The target is an aldolase from Haematobacter.

Target sequence: MTMFADRERAFEAKFAHDAELKFRVEARRNKLIGLWAAEILGKTGPDAMAFAAEIVRADLLHGGDEDLVAHLVEQLSGGVAEGEIRIKLTEYAVQAGREVFDDLQ

Starting binder sequence: MSEVIELLEEVVELARDDELAEDAARVLLDAAREGRLEEIYERYGGENFVSKVAAAIAEAGNISPELEEDLKRVLKRAAAIFLERRR

The predicted pose of the binder on its target:
Amino acid sequence: MTMFADRERAFEAKFAHDAELKFRVEARRNKLIGLWAAEILGKTGPDAMAFAAEIVRADLLHGGDEDLVAHLVEQLSGGVAEGEIRIKLTEYAVQAGREVFDDLQ
Amino acid sequence: MSEVIELLEEVVELARDDELAEDAARVLLDAAREGRLEEIYERYGGENFVSKVAAAIAEAGNISPELEEDLKRVLKRAAAIFLERRR
């Protein structure tokens, strides 16, 4: 019984750690695509950072990639096709994973 | 709910020195005040709530690892009280 309880605790700790990494990568992805969109809008410095931060925090309320894509389509006012935004989201998910992993070093 | 709101106010206060992190924490506090916390909690499966919120605050701003751990401690207490209310 003690051995099984120890294994269960180990699995729970690993699962919590994996979930933490998942959400950090997701938030980083949102930050990266927010900075990309900010550049398209001509924002620089603090304005670009504030725009990206808004993309990150908005995900707390909406909680899905479809809402994120719709929000970006609206913010970019037809200057970027939805399909391009979806491609960027995939590319930045990969980049976010690399960045978060590298930060752990 | 009053205790949860007080704890989320503490989260906002902990983040006060980083405007972007504070803004992210305030989104959660405002949602709780509007009665929307259960909806958010159910979306993330309860136990993921702390990790999701902490990640968003940390990435929106630029906070120290020590501050992030303090935020998680307070968020864990808020989540625990919320779960007790559901029993």

All structures and binding effects described here are computed predictions, not experimental measurements.

The first variant makes the change A60N in the binder's fourth helix, where the alanine rests against A53 and V56 of the target. The result is a large predicted loss. The asparagine keeps those neighbours and donates a hydrogen bond to the backbone of target A53, while binder L20 loses touch with target A50. A larger, polar group probably fits poorly against this nonpolar patch, and the hydrogen bond does not make up for it. The starting design remains the parent sequence.

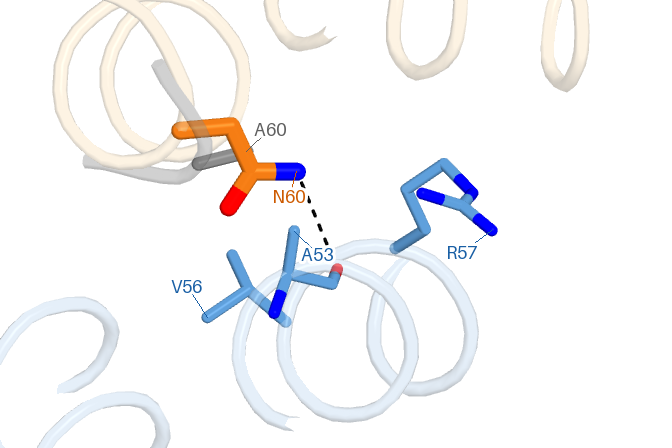
A60N beside target A53, V56 and R57, with the old side chain in gray, the new one in orange and the target's residues in blue. These views use one predicted model apiece and draw its polar contacts as dashes; the description keeps to bonds found in a majority of the models.

A60F replaces the same alanine, next to target A53 and V56, with an aromatic ring. This variant is far less likely to bind, by the model, and has no reliable placement on the target. Since both a polar and a hydrophobic replacement fail, the likeliest limit here is space. A60 stays.

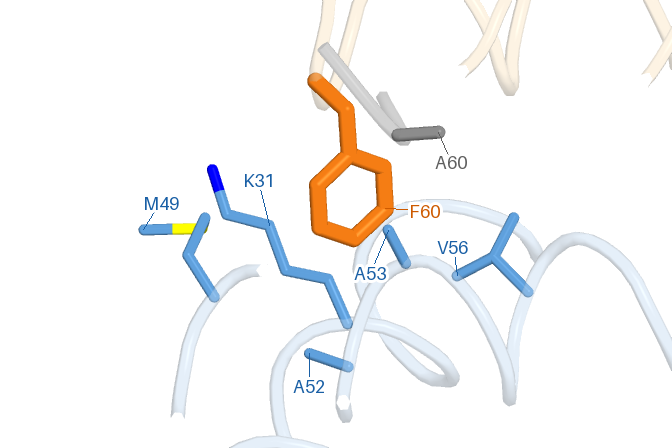
A60F with target K31, M49, A52, A53 and V56.

E47Q removes a negative charge from the fourth helix, at a binder residue that makes no consistent contact with the target. Predicted affinity is essentially unchanged. The glutamine does not engage the target either, although binder A55 now touches target R24. The charge at this position seems to matter little, and the change is not carried forward.

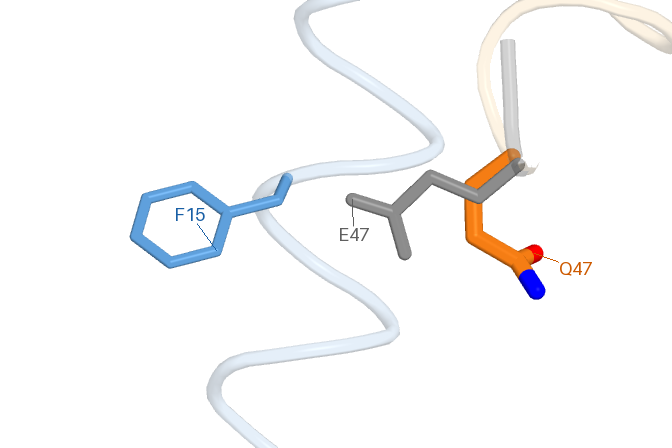
E47Q and target F15.

E59D shortens a glutamate in the same helix. Binder E59 lies against target R24, A27 and R28, forms a salt bridge with R28, and is hydrogen-bonded through its backbone to target K31. The modelled interaction gets much weaker, and the complex cannot be placed with confidence. Aspartate keeps the charge, so charge alone is not enough. Its shorter reach may compromise both the salt bridge and the packing, and it is also less favorable in a helix. The parent sequence keeps E59.

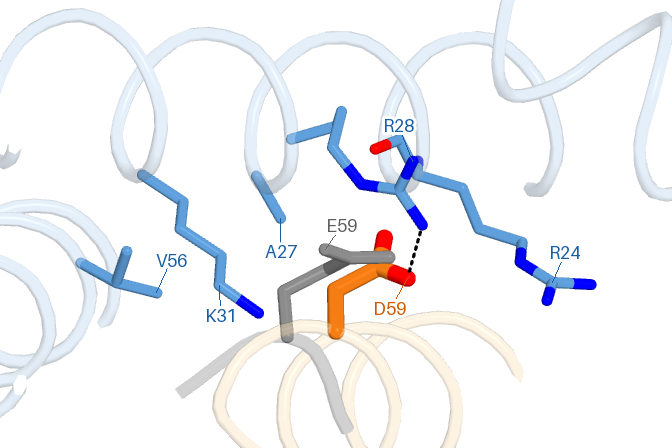
E59D among target R24, A27, R28, K31 and V56.

K52D reverses a charge in the fourth helix. The binder's lysine lays its hydrocarbon stem against target F23 and L60, and its amino group pairs with target E26 and D59. The change is expected to reduce affinity sharply. No dependable binding arrangement emerges, plausibly because a carboxylate at this position would face the target's own acidic side chains. The change is dropped.

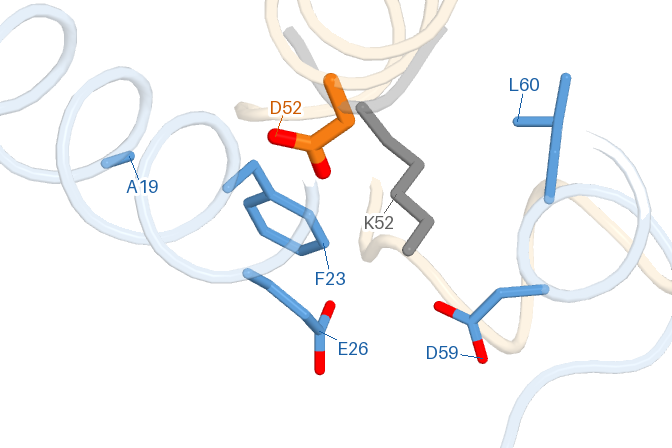
K52D with target A19, F23, E26, D59 and L60.

In the binder's third helix, I40L swaps a side chain that only grazes target L60 for its isomer. The modelled interaction is about as strong as before. The leucine packs against target L61, and binder Y44 gains a hydrogen bond to the backbone of target L60. These additions bring no clear benefit, which suggests that either aliphatic shape serves here. The parent sequence retains I40.

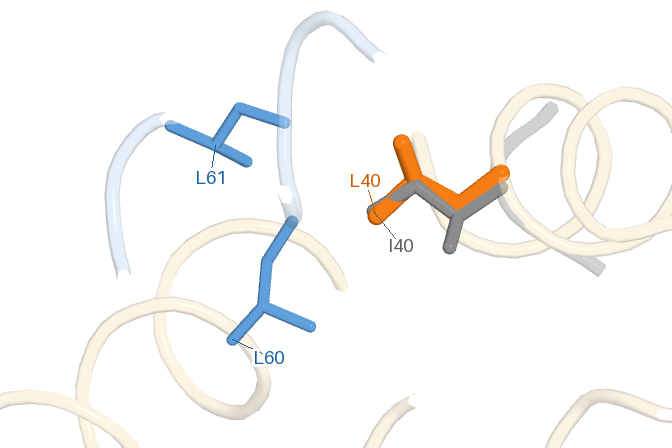
I40L next to target L60 and L61.

L20F enlarges a residue of the binder's second helix that sits on target M49, A50 and A53. Predicted affinity decreases substantially. The phenylalanine touches the same residues, while elsewhere binder Y44 bonds to the backbone of target L60 and binder K72 comes close to the like-charged target R24. The rigid ring might shift the binder unfavorably, but the contacts do not clearly explain a loss this large. L20 is kept.

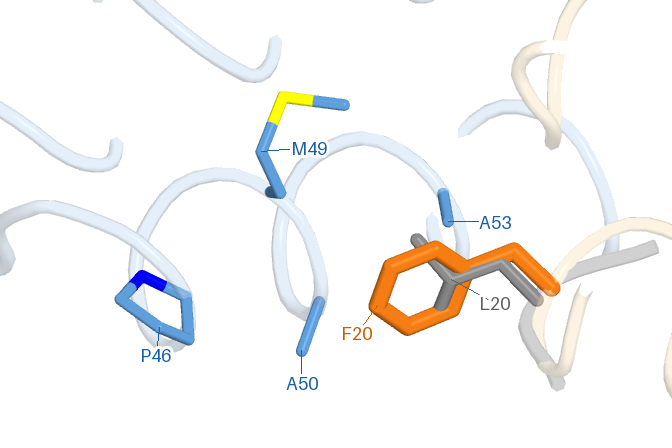
L20F with target P46, M49, A50 and A53.

K52P puts proline in place of the lysine that packs against target F23 and L60 and pairs with target E26 and D59. There is no appreciable predicted gain or loss. The proline retains only the contact with F23. Around it the interface adjusts: binder Y44 packs against target L60, R43 bonds to the backbone of target D59, and A55 reaches target R24, while N48 loses target F23 and A60 loses target V56. The lysine's salt bridges thus appear dispensable, perhaps because its neighbours compensate. Proline is often tolerated near the beginning of a helix, which may also help. The parent sequence is left as it is.

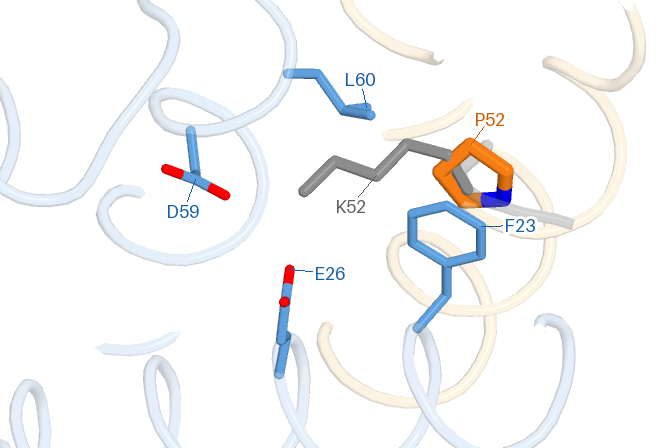
K52P with target F23, E26, D59 and L60.

K52E replaces that lysine, the partner of target E26 and D59, with an acid longer than aspartate. The model makes this variant much less likely to bind. The glutamate still touches target F23, but its negative charge sits close to both E26 and D59. Taken together, the changes at position 52 point to repulsion as the main cause: a neutral residue is tolerated, whereas neither acid is. K52 remains.

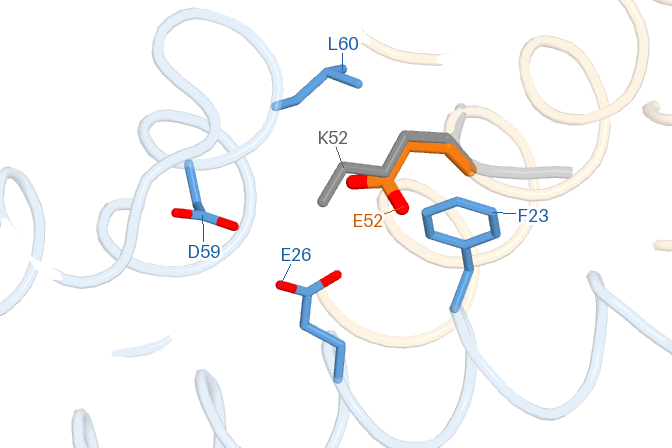
K52E with target F23, E26, D59 and L60.

E59S substitutes a small, neutral side chain for the glutamate that pairs with target R28 and lies along R24 and A27. A large predicted loss follows, and the position of the binder becomes uncertain. Serine has neither the charge nor the length of glutamate, so it presumably gives up both the ion pair and much of the packing. It is not adopted.

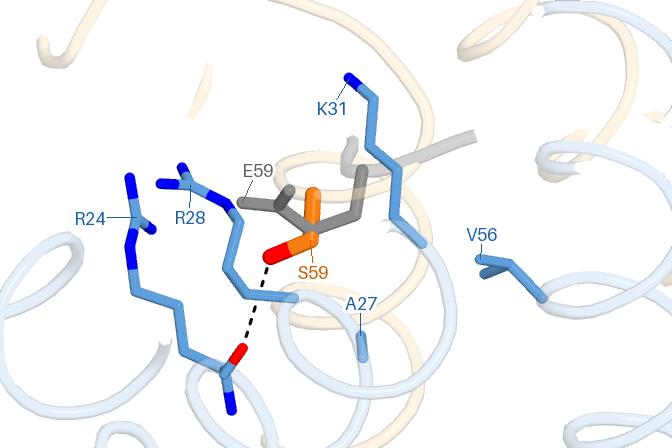
E59S among target R24, A27, R28, K31 and V56.

E59W trades the same glutamate, with its salt bridge to target R28, for a bulky aromatic residue. The modelled interaction weakens greatly. Tryptophan packs against target A27 and R28 and preserves the backbone hydrogen bond to target K31, but the salt bridge is gone. Binder E69 also comes near the like-charged target E20, and binder D23 loses contact with target R57. Packing alone apparently cannot replace a well-placed negative charge, and E59 stays.

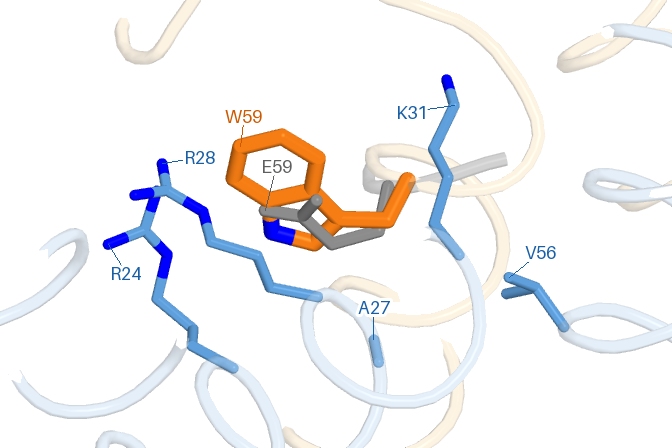
E59W among target R24, A27, R28, K31 and V56.

A55K introduces a long, positive side chain into the fourth helix, where the binder's alanine touches target F23. Predicted affinity falls steeply, and the model finds no convincing arrangement of the complex. Lysine probably crowds this close contact, and it would also bring a positive charge near target R24. The change is discarded.

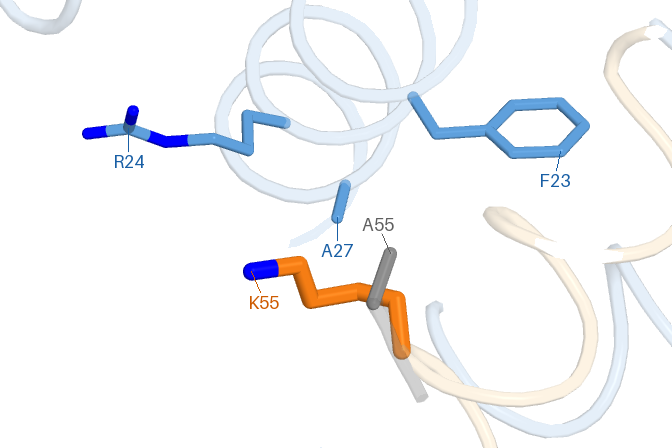
A55K beside target F23, R24 and A27.

One helical turn earlier, S51Y replaces a small binder residue that lies against target E20. This change is expected to enhance affinity. The tyrosine keeps the contact with E20 and extends to target F23. Its ring probably covers surface that serine leaves exposed, adding aromatic packing while the hydroxyl remains compatible with polar surroundings. The S51Y variant becomes the parent sequence.

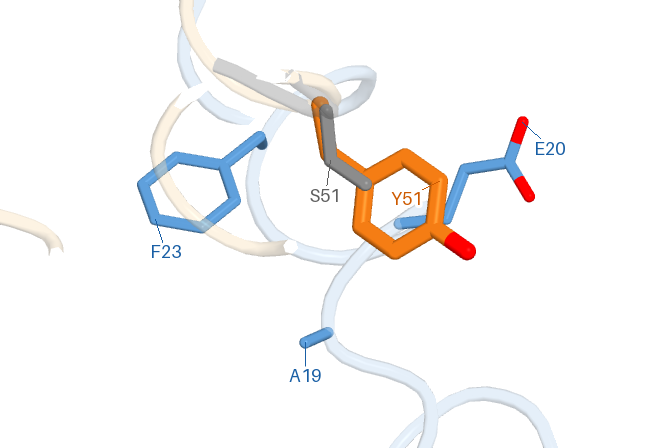
S51Y with target A19, E20 and F23.

A55T is made on this new parent sequence, in which the binder's alanine touches target F23 and R24. Predicted affinity increases. Threonine contacts the same residues. Elsewhere, the backbone of binder G61 gains a hydrogen bond to target K31 and binder K72 packs against target E20, while D23 loses target R57 and E59 no longer packs against target R24. A compact, branched side chain may fill the space beside F23 more snugly than alanine, without the length or charge of lysine. The parent sequence now carries S51Y/A55T.

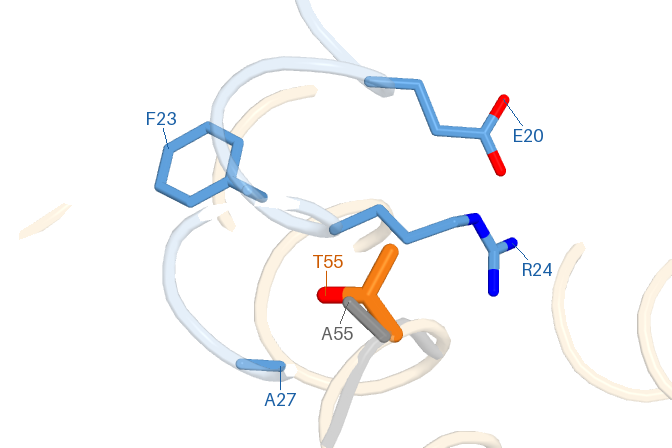
A55T with target E20, F23, R24 and A27.

A60E places an acid at the binder position where alanine meets target A53 and V56. The variant is far less likely to bind, by the model, and no trustworthy complex is obtained. Glutamate would press both extra bulk and a charge against nonpolar residues. With asparagine and phenylalanine also disfavored, the simplest inference is that this site has room only for a small side chain. A60 is retained.

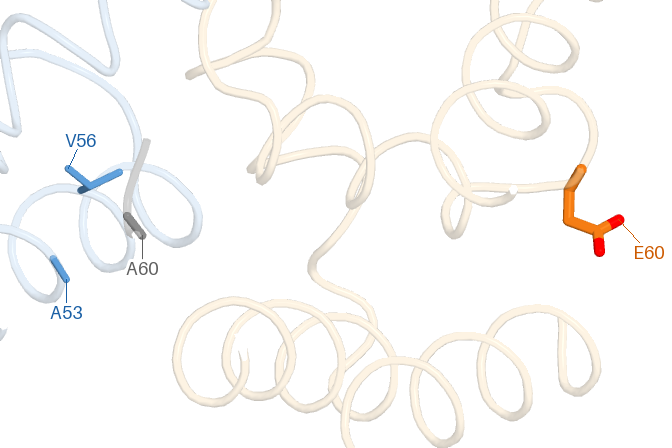
A60E near target A53 and V56, with the variant superimposed on the pose of the parent sequence.

E59W is now tested in the S51Y/A55T background, where the glutamate forms salt bridges with target R24 as well as R28 and packs against A27 and R28. The outcome is again a large predicted loss. Tryptophan keeps the packing and the backbone hydrogen bond to target K31, but cannot form the salt bridges. Binder A24 gains a contact with target R57, and Y51 loses one it had with target A19. The similar result in both backgrounds supports a need for negative charge here, and the parent sequence is unchanged.

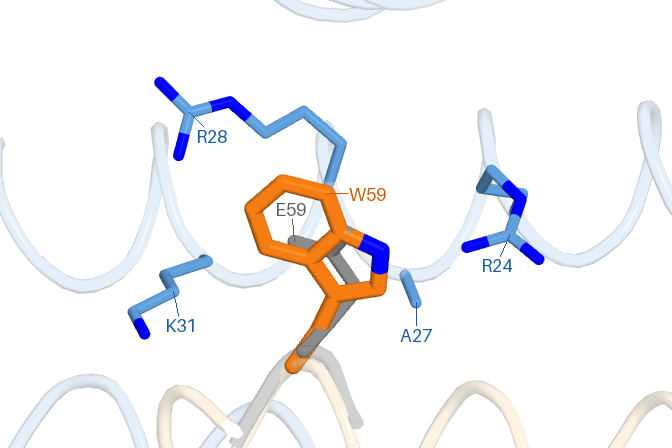
E59W with target R24, A27, R28 and K31.

T55N exchanges the binder's threonine, which rests against target F23 and R24, for an amide of similar size. This is expected to reduce affinity greatly. Asparagine touches the same residues, and binder D23 and A24 pick up target R57. However, binder E59 loses its salt bridge to target R24, Y51 loses target A19, and A60 loses target V56. Lacking the methyl group that alanine and threonine both offer, the polar amide probably suits F23 poorly and unsettles the neighbouring contacts. T55 stays.

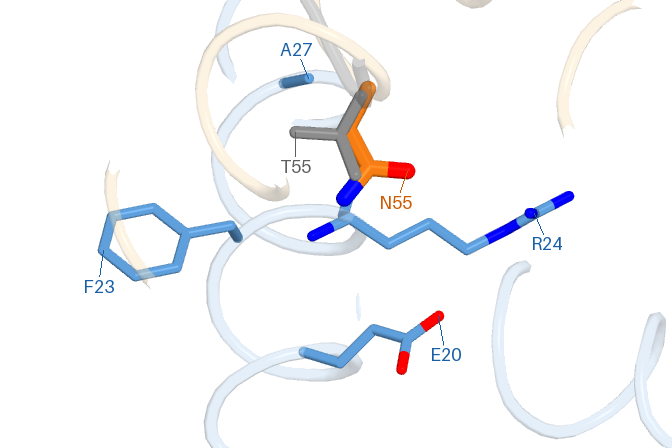
T55N with target E20, F23, R24 and A27.

E59K reverses the charge of the binder residue that pairs with target R24 and R28. The modelled interaction gets far weaker, with no well-defined position for the binder. Lysine would face a positive patch made of target R24, R28 and K31, so repulsion is the likely cause. The parent sequence keeps its glutamate.

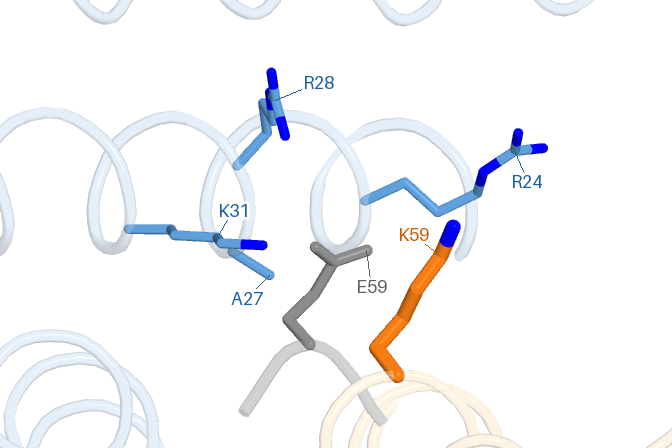
E59K with target R24, A27, R28 and K31.

The best design overall is S51Y/A55T, which has a confidently modelled interface and a predicted gain in affinity over the starting binder.

Final binder sequence: MSEVIELLEEVVELARDDELAEDAARVLLDAAREGRLEEIYERYGGENFVYKVATAIAEAGNISPELEEDLKRVLKRAAAIFLERRR

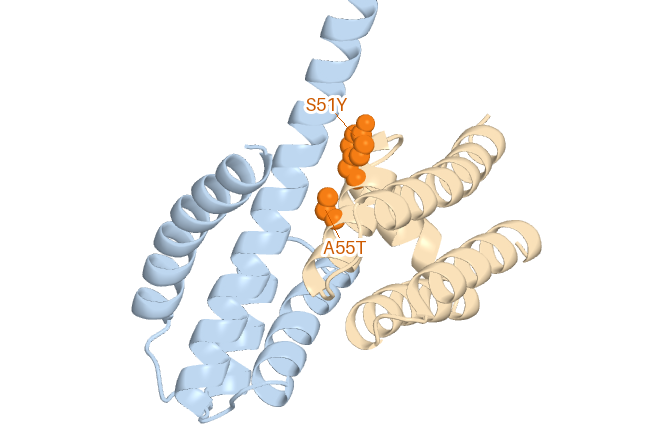
The whole final complex, with the target in pale blue, the binder in pale orange and the side chains that differ from the start as orange spheres.

For this target, the predictions favor a binder whose fourth helix packs closely around target F23 and matches the charges on either side of it. Position 51 benefits from a tyrosine that covers target A19, E20 and F23. Position 55 prefers a compact side chain with some nonpolar surface: threonine does better than alanine, while asparagine and lysine do poorly. Position 59 calls for glutamate, whose length and charge suit target R24 and R28, and position 60 for a residue as small as alanine against target A53 and V56. Position 52, facing target E26 and D59, accepts lysine or proline.

Outside that helix, leucine is favored over phenylalanine at position 20, against target M49, A50 and A53. Binder V27, I40, R43, V53 and A56 meet the target's L60, L61 and H62, and binder E68 and K72 pair with target R24 and E20. Of these binder positions only 40 is varied, and it accepts isoleucine or leucine. The predictions argue against an acid at 52, a long or strongly polar side chain at 55, any shortening or loss of the negative side chain at 59, and added bulk at 20 or 60.